Designing an antibody Fv against a Clostridium ATPase

The target is a Clostridium ATPase, possibly a single domain of it: MKVIKRDGEVENFEISKIKVSIMKASDDIDEPLNKGDISSIGDIVEEFIKKNYRDSIKSSEIHDIVVNILEKNAFKNIAKAYDRTYDKAIR

The starting Fv, with heavy (H:) and light (L:) chains each numbered sequentially, is: VH: EVQLVESGGGLVQPGGSLRLSCAASGFTFSSYEMHWVRQAPGKGLEWVAYINPSNGNIYYADSVKGRFTISADTSKNTAYLQMNSLRAEDTAVYYCARFNILLGNIIYALDYWGQGTLVTVSS VL: DIQMTQSPSSLSASVGDRVTITCRASQSVSVFLAWYQQKPGKAPKLLIYSASNLQSGVPSRFSGSRSGTDFTLTISSLQPEDFATYYCQQDFSARPTFGQGTKVEIK

Predicted starting complex, target first:
Amino acid sequence: MKVIKRDGEVENFEISKIKVSIMKASDDIDEPLNKGDISSIGDIVEEFIKKNYRDSIKSSEIHDIVVNILEKNAFKNIAKAYDRTYDKAIR
Amino acid sequence: EVQLVESGGGLVQPGGSLRLSCAASGFTFSSYEMHWVRQAPGKGLEWVAYINPSNGNIYYADSVKGRFTISADTSKNTAYLQMNSLRAEDTAVYYCARFNILLGNIIYALDYWGQGTLVTVSS
Amino acid sequence: DIQMTQSPSSLSASVGDRVTITCRASQSVSVFLAWYQQKPGKAPKLLIYSASNLQSGVPSRFSGSRSGTDFTLTISSLQPEDFATYYCQQDFSARPTFGQGTKVEIK
């Protein structure tokens, strides 16, 4: 599974990178996720991506999936913080 | 076996109230979102509201916000839709349905639906 | 809210025909799209989830695909039990929305 970045660079899919990004977003707003919540969100994201994508996924689609899953699991403030982090990187 | 049974529909005058119930069995109620979807006679499907009983997440369609209240009682495995200030355009069959977000079998869709209950708002 | 536009609104077909129904989202919904079948007097039934995954118990003649914001439901060889109304639904946004439906009738 490959990740296609905004600039066209390609890297391997690693759920650990997504978990780190979520943890950073939660820490940035002083609402740190516990280990159980990080694990649960990460597992849901990974299963969803691997089920719906075979060879590659755009980083923008990973972003949208993470935001949706965070919101559905009632981590709305973290979802918003995660969304702002991606927007800054785009700009 | 998964079952969803709606009840509480009927005839009501404009401005009136009704409370719909969705009794669930055959699955872990708190692990799923519960949705209400309505269908006016001869019309398409319109999403109304959902609740996640485990975390309390609630969302409403703009057409019902402020008039309808969704709730759940996990001890009874039942979701509710309290409908106030009813209007003629609220006349529909109301379905409850579950949204599957279960790890290990993630579907991310309304995988089971009840039979529906008819609400008629008429003078 | 995200608008889901189905095409056509209705169609007539014969048993054995290949049937294609499309659904267009007004903005990106990623793969967060499902297809439902509804027969008269019955509740809707899930056919396809996350754009292209076949629900358990649904015949393999049904398939779904995505190209950007355009989604397609295909019935490879229409059967008598497939005459129904079909709906797409996005669940990308906090307020999911349905398409207006496509009625498939006997020619």

All structures and binding outcomes here come from computation, not from laboratory measurement.

The first candidate, H:F99Y, is far less likely to bind, by the model. In CDR-H3, H:Phe99 rests against the target's Lys72 (target residues carry no prefix). Tyrosine hydrogen-bonds to that lysine instead, but H:Tyr108 loses its bond to Asn68 and H:Leu103 leaves Asp43 and Glu47. The added hydroxyl seems to unsettle the loop.

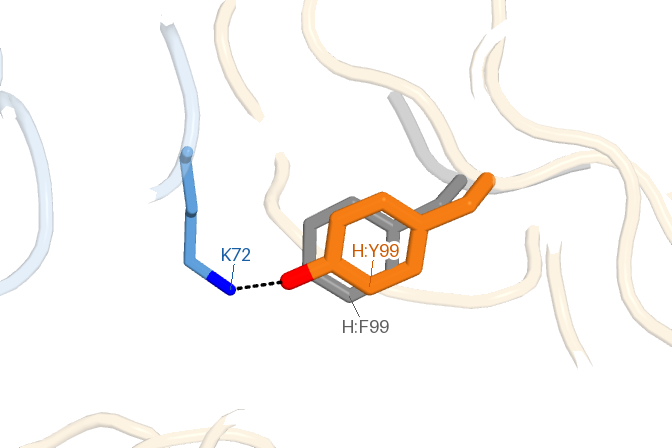
H:F99Y beside Lys72, with the old side chain gray, the new one orange and the target blue. The close-ups each come from a single predicted structure, whose polar contacts are dashed; some don't hold up in repeat predictions, and the text doesn't count them.

H:L103E/L:Y49D/L:N53D/L:F92W greatly underperforms the starting design in silico. The model cannot place it reliably, so only the old contacts are informative. H:Leu103 lies against Asp43, Ile44 and Glu47, where a glutamate could be repelled, while the light-chain positions engage Lys51, Asn52, Asp64 and Asn68. No single change can be blamed.

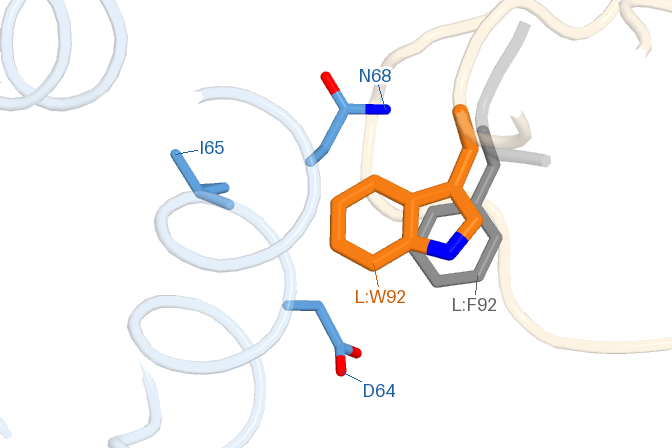
L:F92W laid onto the earlier design's pose, near Asp64, Ile65 and Asn68.

L:F92Y alone is predicted to impair binding severely. In CDR-L3, tyrosine keeps phenylalanine's contact with Asp64 and its backbone hydrogen bond to Asn68, and also leans against Asn68. These contacts do not explain the decline.

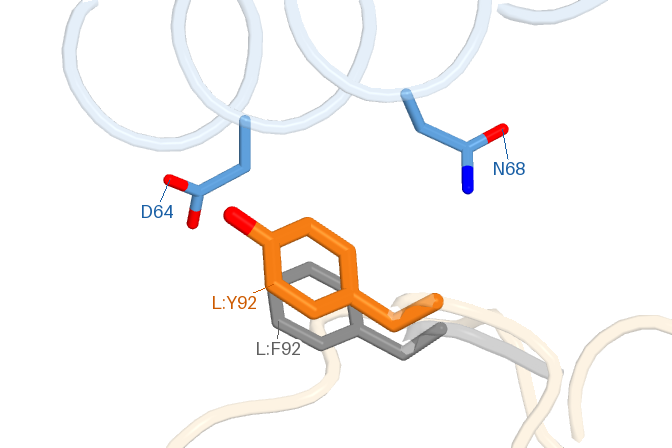
L:F92Y with Asp64 and Asn68.

H:N55Y ranks worse than the starting design. In CDR-H2, H:Asn55 hydrogen-bonds to the backbone of Lys72 and touches Ala74. Tyrosine lies against Asn73 and Ala74 without that bond, and L:Ser30 loses its bond to Glu61. A small amide probably suits this exposed backbone better than a ring.

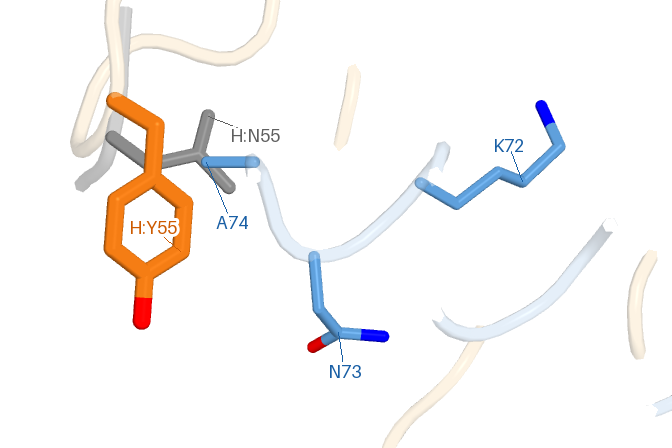
H:N55Y with Lys72, Asn73 and Ala74.

With H:N52D/H:N105K, the predicted ranking falls sharply and the binding position becomes uncertain. H:Asn52 only grazes Lys72, and H:Asn105 bonds to Glu47 through its backbone. Both new charges look complementary on paper, but an opposite charge nearby does not guarantee a salt bridge.

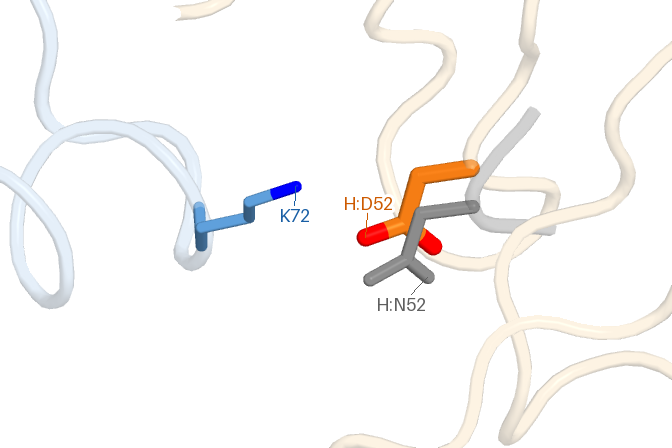
H:N52D near Lys72.

H:Y50R/H:N57R/H:Y59F/H:G104D is predicted to be strongly deleterious, with no dependable placement. Phenylalanine lacks the hydroxyl that H:Tyr59 offers Lys76, and arginine replaces H:Asn57, which bonds to the backbone of Glu71 and Lys72. The two arginines bring positive charge toward Lys72, while aspartate sits where glycine's backbone bonds to Glu47. Any of these could contribute.

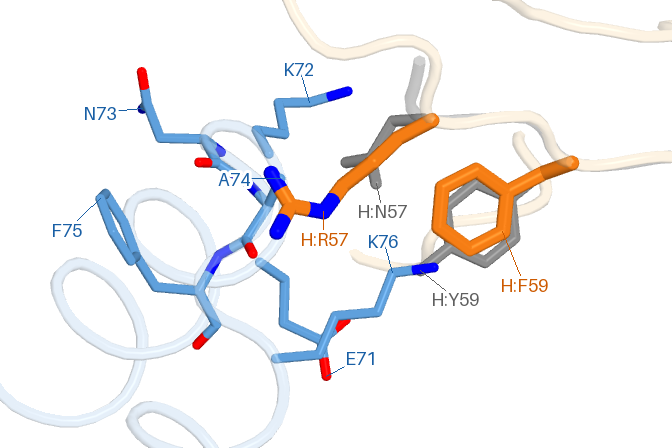
H:N57R/H:Y59F laid onto the earlier design's pose, along the target from Glu71 to Lys76.

H:N55L/L:A94S ranks far worse. Leucine touches Asn73 but gives up asparagine's bond to Lys72 and contact with Ala74, and the bond from L:Ser30 to Glu61 disappears again. In CDR-L3, serine brushes Glu71 where alanine had no stable contact. The result fits a preference for H:Asn55, though the serine may share the blame.

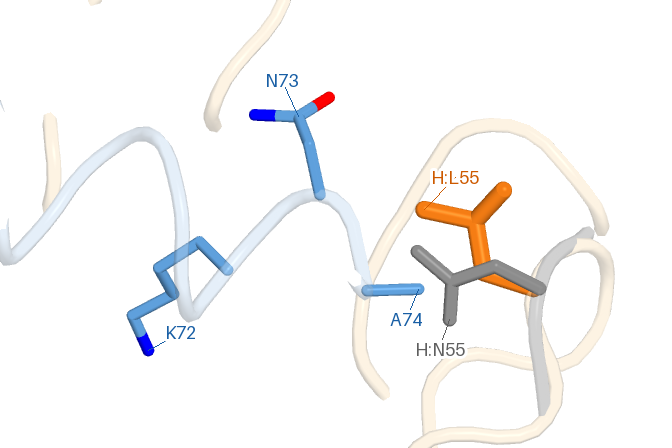
H:N55L with Lys72, Asn73 and Ala74.

By the model, H:N52L/H:L103D/L:V31S/L:N53F is much less likely to bind, and its placement is unresolved. An acid again replaces H:Leu103 beside Asp43 and Glu47. Serine offers less nonpolar surface than L:Val31 does to Phe48 and Tyr53, and phenylalanine cannot reproduce the hydrogen bond from L:Asn53 to Asn52. Their individual effects cannot be separated.

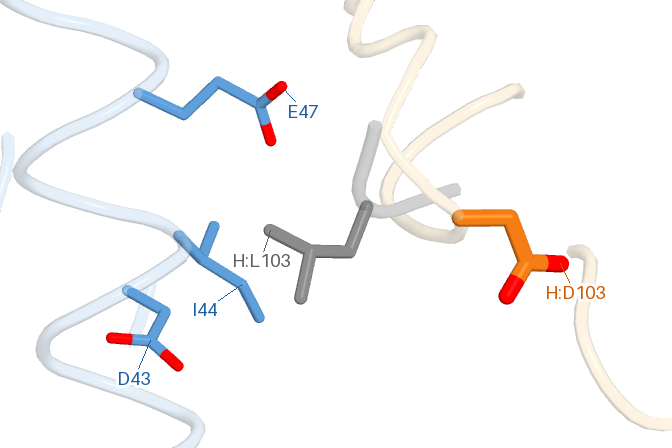
H:L103D near Asp43, Ile44 and Glu47.

H:I106L outperforms the starting design in silico and becomes the best design so far. This CDR-H3 residue keeps its backbone bonds to Glu47 and Lys51, while its side chain shifts from Ile44 and Glu47 to Glu47 and Phe48. Leucine branches farther from the backbone than isoleucine, which may help it fit against the aromatic ring.

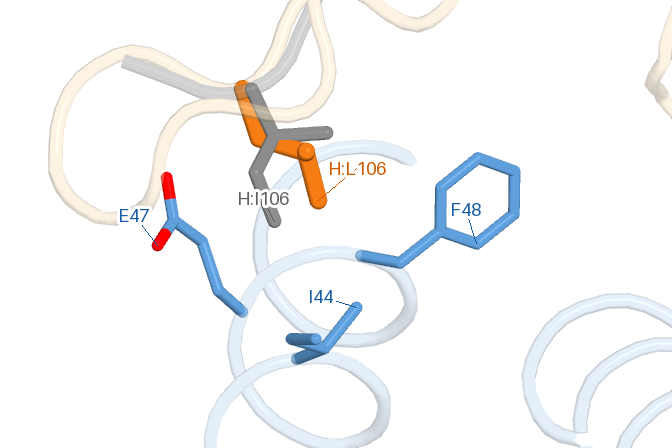
H:I106L with Ile44, Glu47 and Phe48.

Made on that design, H:L106I/H:Y108W/L:V31S/L:N53T ranks far worse and cannot be placed with confidence. It undoes the leucine, enlarges H:Tyr108, which touches Phe48 and Lys72 and bonds to Asn68, and alters the light-chain contacts around Asn52. Three of the changed residues border Phe48, so a poorer fit there is plausible.

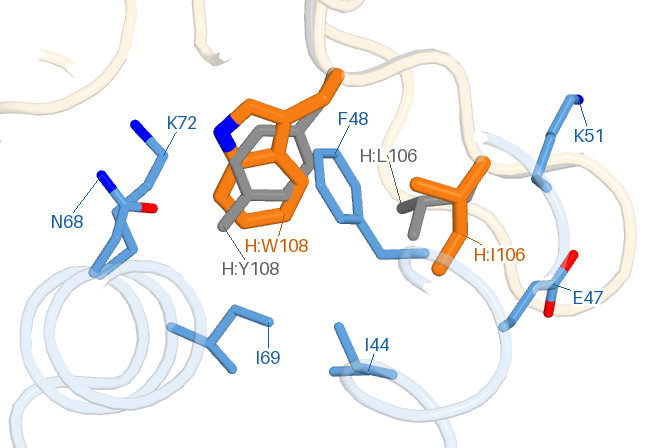
H:L106I/H:Y108W among target residues including Glu47, Phe48, Asn68 and Lys72.

H:N57L is predicted to impair binding relative to the best design so far. Here H:Asn57 hydrogen-bonds to Lys76 and to the backbone of Glu71 and Lys72, and touches Ala74. Leucine merely rests against Lys72, and L:Tyr49 loses its bond to Lys51. This CDR-H2 position appears to need its polar amide.

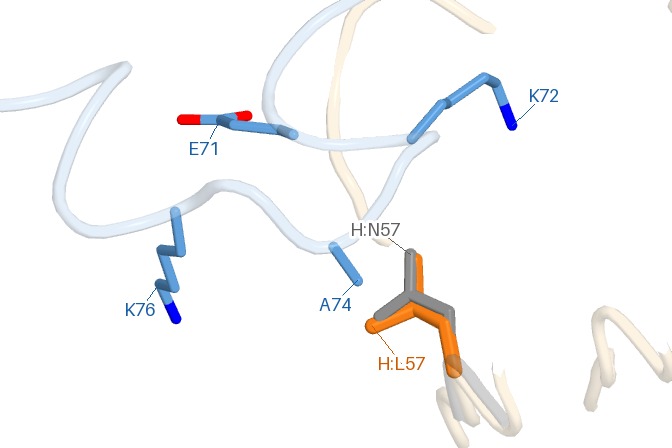
H:N57L with Glu71, Lys72, Ala74 and Lys76.

H:L103Q/L:F32M/L:Y49E/L:S50G is more likely to bind, by the model, and joins H:I106L in the best design so far. At framework position L:49, glutamate turns tyrosine's hydrogen bond with Lys51 into a salt bridge. H:Gln103 keeps only Ile44 of leucine's partners and adds no charge near the target's acids. L:Met32 preserves phenylalanine's contacts with Phe48, Ile65 and Asn68, while L:Gly50 skims Asn52 and no longer reaches Phe48. The backbone of H:Ile107 gains a bond to Lys51, and that of L:Asp91 loses one to Asn68. The salt bridge is an attractive explanation, but the credit belongs to the group.

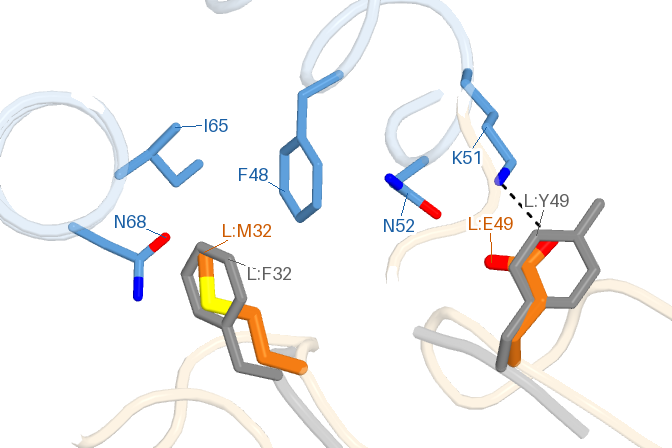
L:F32M/L:Y49E with Phe48, Lys51, Asn52, Ile65 and Asn68.

H:E33I/H:N57H underperforms that design by a wide margin in silico. In CDR-H1, isoleucine replaces glutamate's salt bridge to Lys72 with simple contact. Histidine still touches Ala74 but loses asparagine's bonds to Glu71 and Lys76. L:Asp91 picks up a salt bridge to Lys72 and regains its bond to Asn68, apparently without making up for these losses.

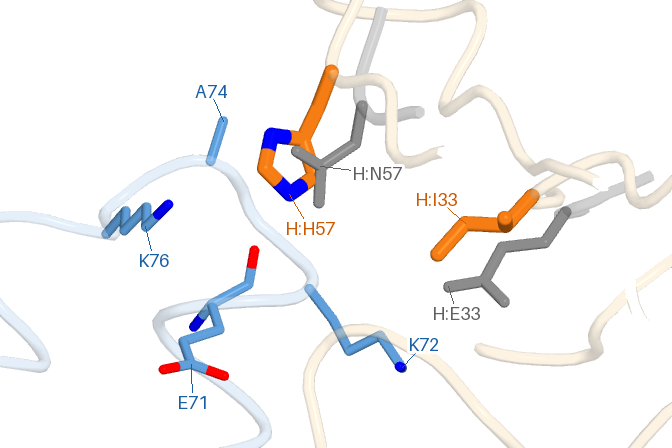
H:E33I/H:N57H with Glu71, Lys72, Ala74 and Lys76.

H:L102V/L:D91S is predicted to be beneficial, and both changes enter the best design so far. At H:102, valine, like leucine, hardly reaches Glu47. In CDR-L3, aspartate only brushes Asn68 and Lys72, whereas serine makes a backbone hydrogen bond to Asn68. Removing a charge with no firm partner may help, but neither change is tested alone.

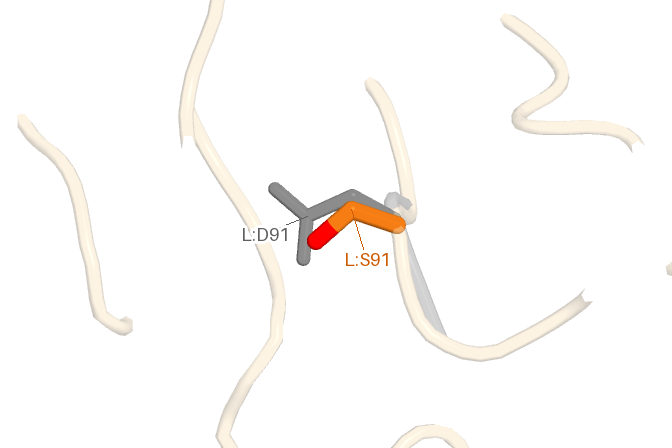
L:D91S, with no target residue close enough to be drawn.

H:G104L/H:L106M/L:S28A/L:S30D ranks far worse than the best design so far. The backbone bonds from H:104, H:105 and H:106 to Glu47 vanish, and methionine settles on Ile44 instead of Phe48. In CDR-L1, alanine loses serine's faint contact with Asp64, and aspartate trades serine's bond to Tyr53 for a place beside Glu61 and Asp64. Loop distortion and charge repulsion are both plausible causes.

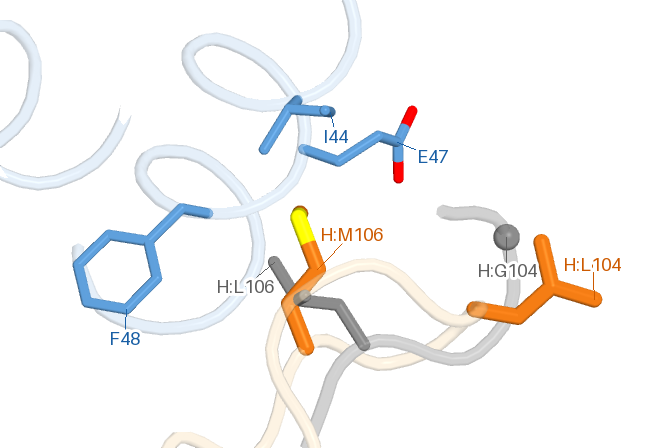
H:G104L/H:L106M with Ile44, Glu47 and Phe48.

The best design overall carries H:L102V/H:L103Q/H:I106L/L:F32M/L:Y49E/L:S50G/L:D91S. It ranks far better than the start, with a confidently predicted interface: VH: EVQLVESGGGLVQPGGSLRLSCAASGFTFSSYEMHWVRQAPGKGLEWVAYINPSNGNIYYADSVKGRFTISADTSKNTAYLQMNSLRAEDTAVYYCARFNIVQGNLIYALDYWGQGTLVTVSS VL: DIQMTQSPSSLSASVGDRVTITCRASQSVSVMLAWYQQKPGKAPKLLIEGASNLQSGVPSRFSGSRSGTDFTLTISSLQPEDFATYYCQQSFSARPTFGQGTKVEIK

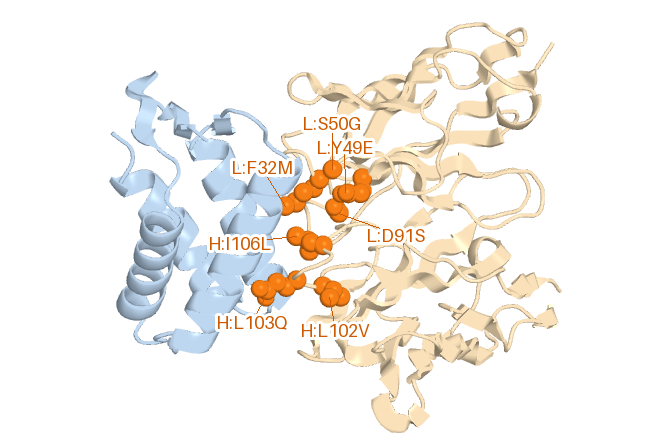
The final complex, with the target pale blue, the binder pale orange and the changed side chains as orange spheres.

Against this target, the predictions favor a CDR-H3 whose backbone at H:Gly104, H:Asn105 and H:Leu106 bonds to Glu47. They favor nonpolar surface around Phe48, supplied by H:Leu106, H:Tyr108, L:Val31 and L:Met32, with leucine at H:106 the one gain shown in isolation. Phenylalanine is preferred to tyrosine at both H:99 and L:92.

Around this core, the favored design pairs opposite charges: H:Glu33 with Lys72, L:Glu49 with Lys51 and L:Arg66 with Glu61. Small amides at H:55 and H:57 meet the target backbone at Glu71 and Lys72. Further hydrogen bonds join H:Tyr59 to Lys76, L:Ser30 to Tyr53 and L:Asn53 to Asn52, while H:Tyr108 and the backbone at L:91 and L:92 hold Asn68.

The predictions argue against replacing the asparagines at H:55 and H:57 with larger or nonpolar residues. More tentatively, since the evidence comes from combined changes, they disfavor acids at H:103 or L:30, which face acidic patches, any side chain at H:104, and loss of the charge at H:33.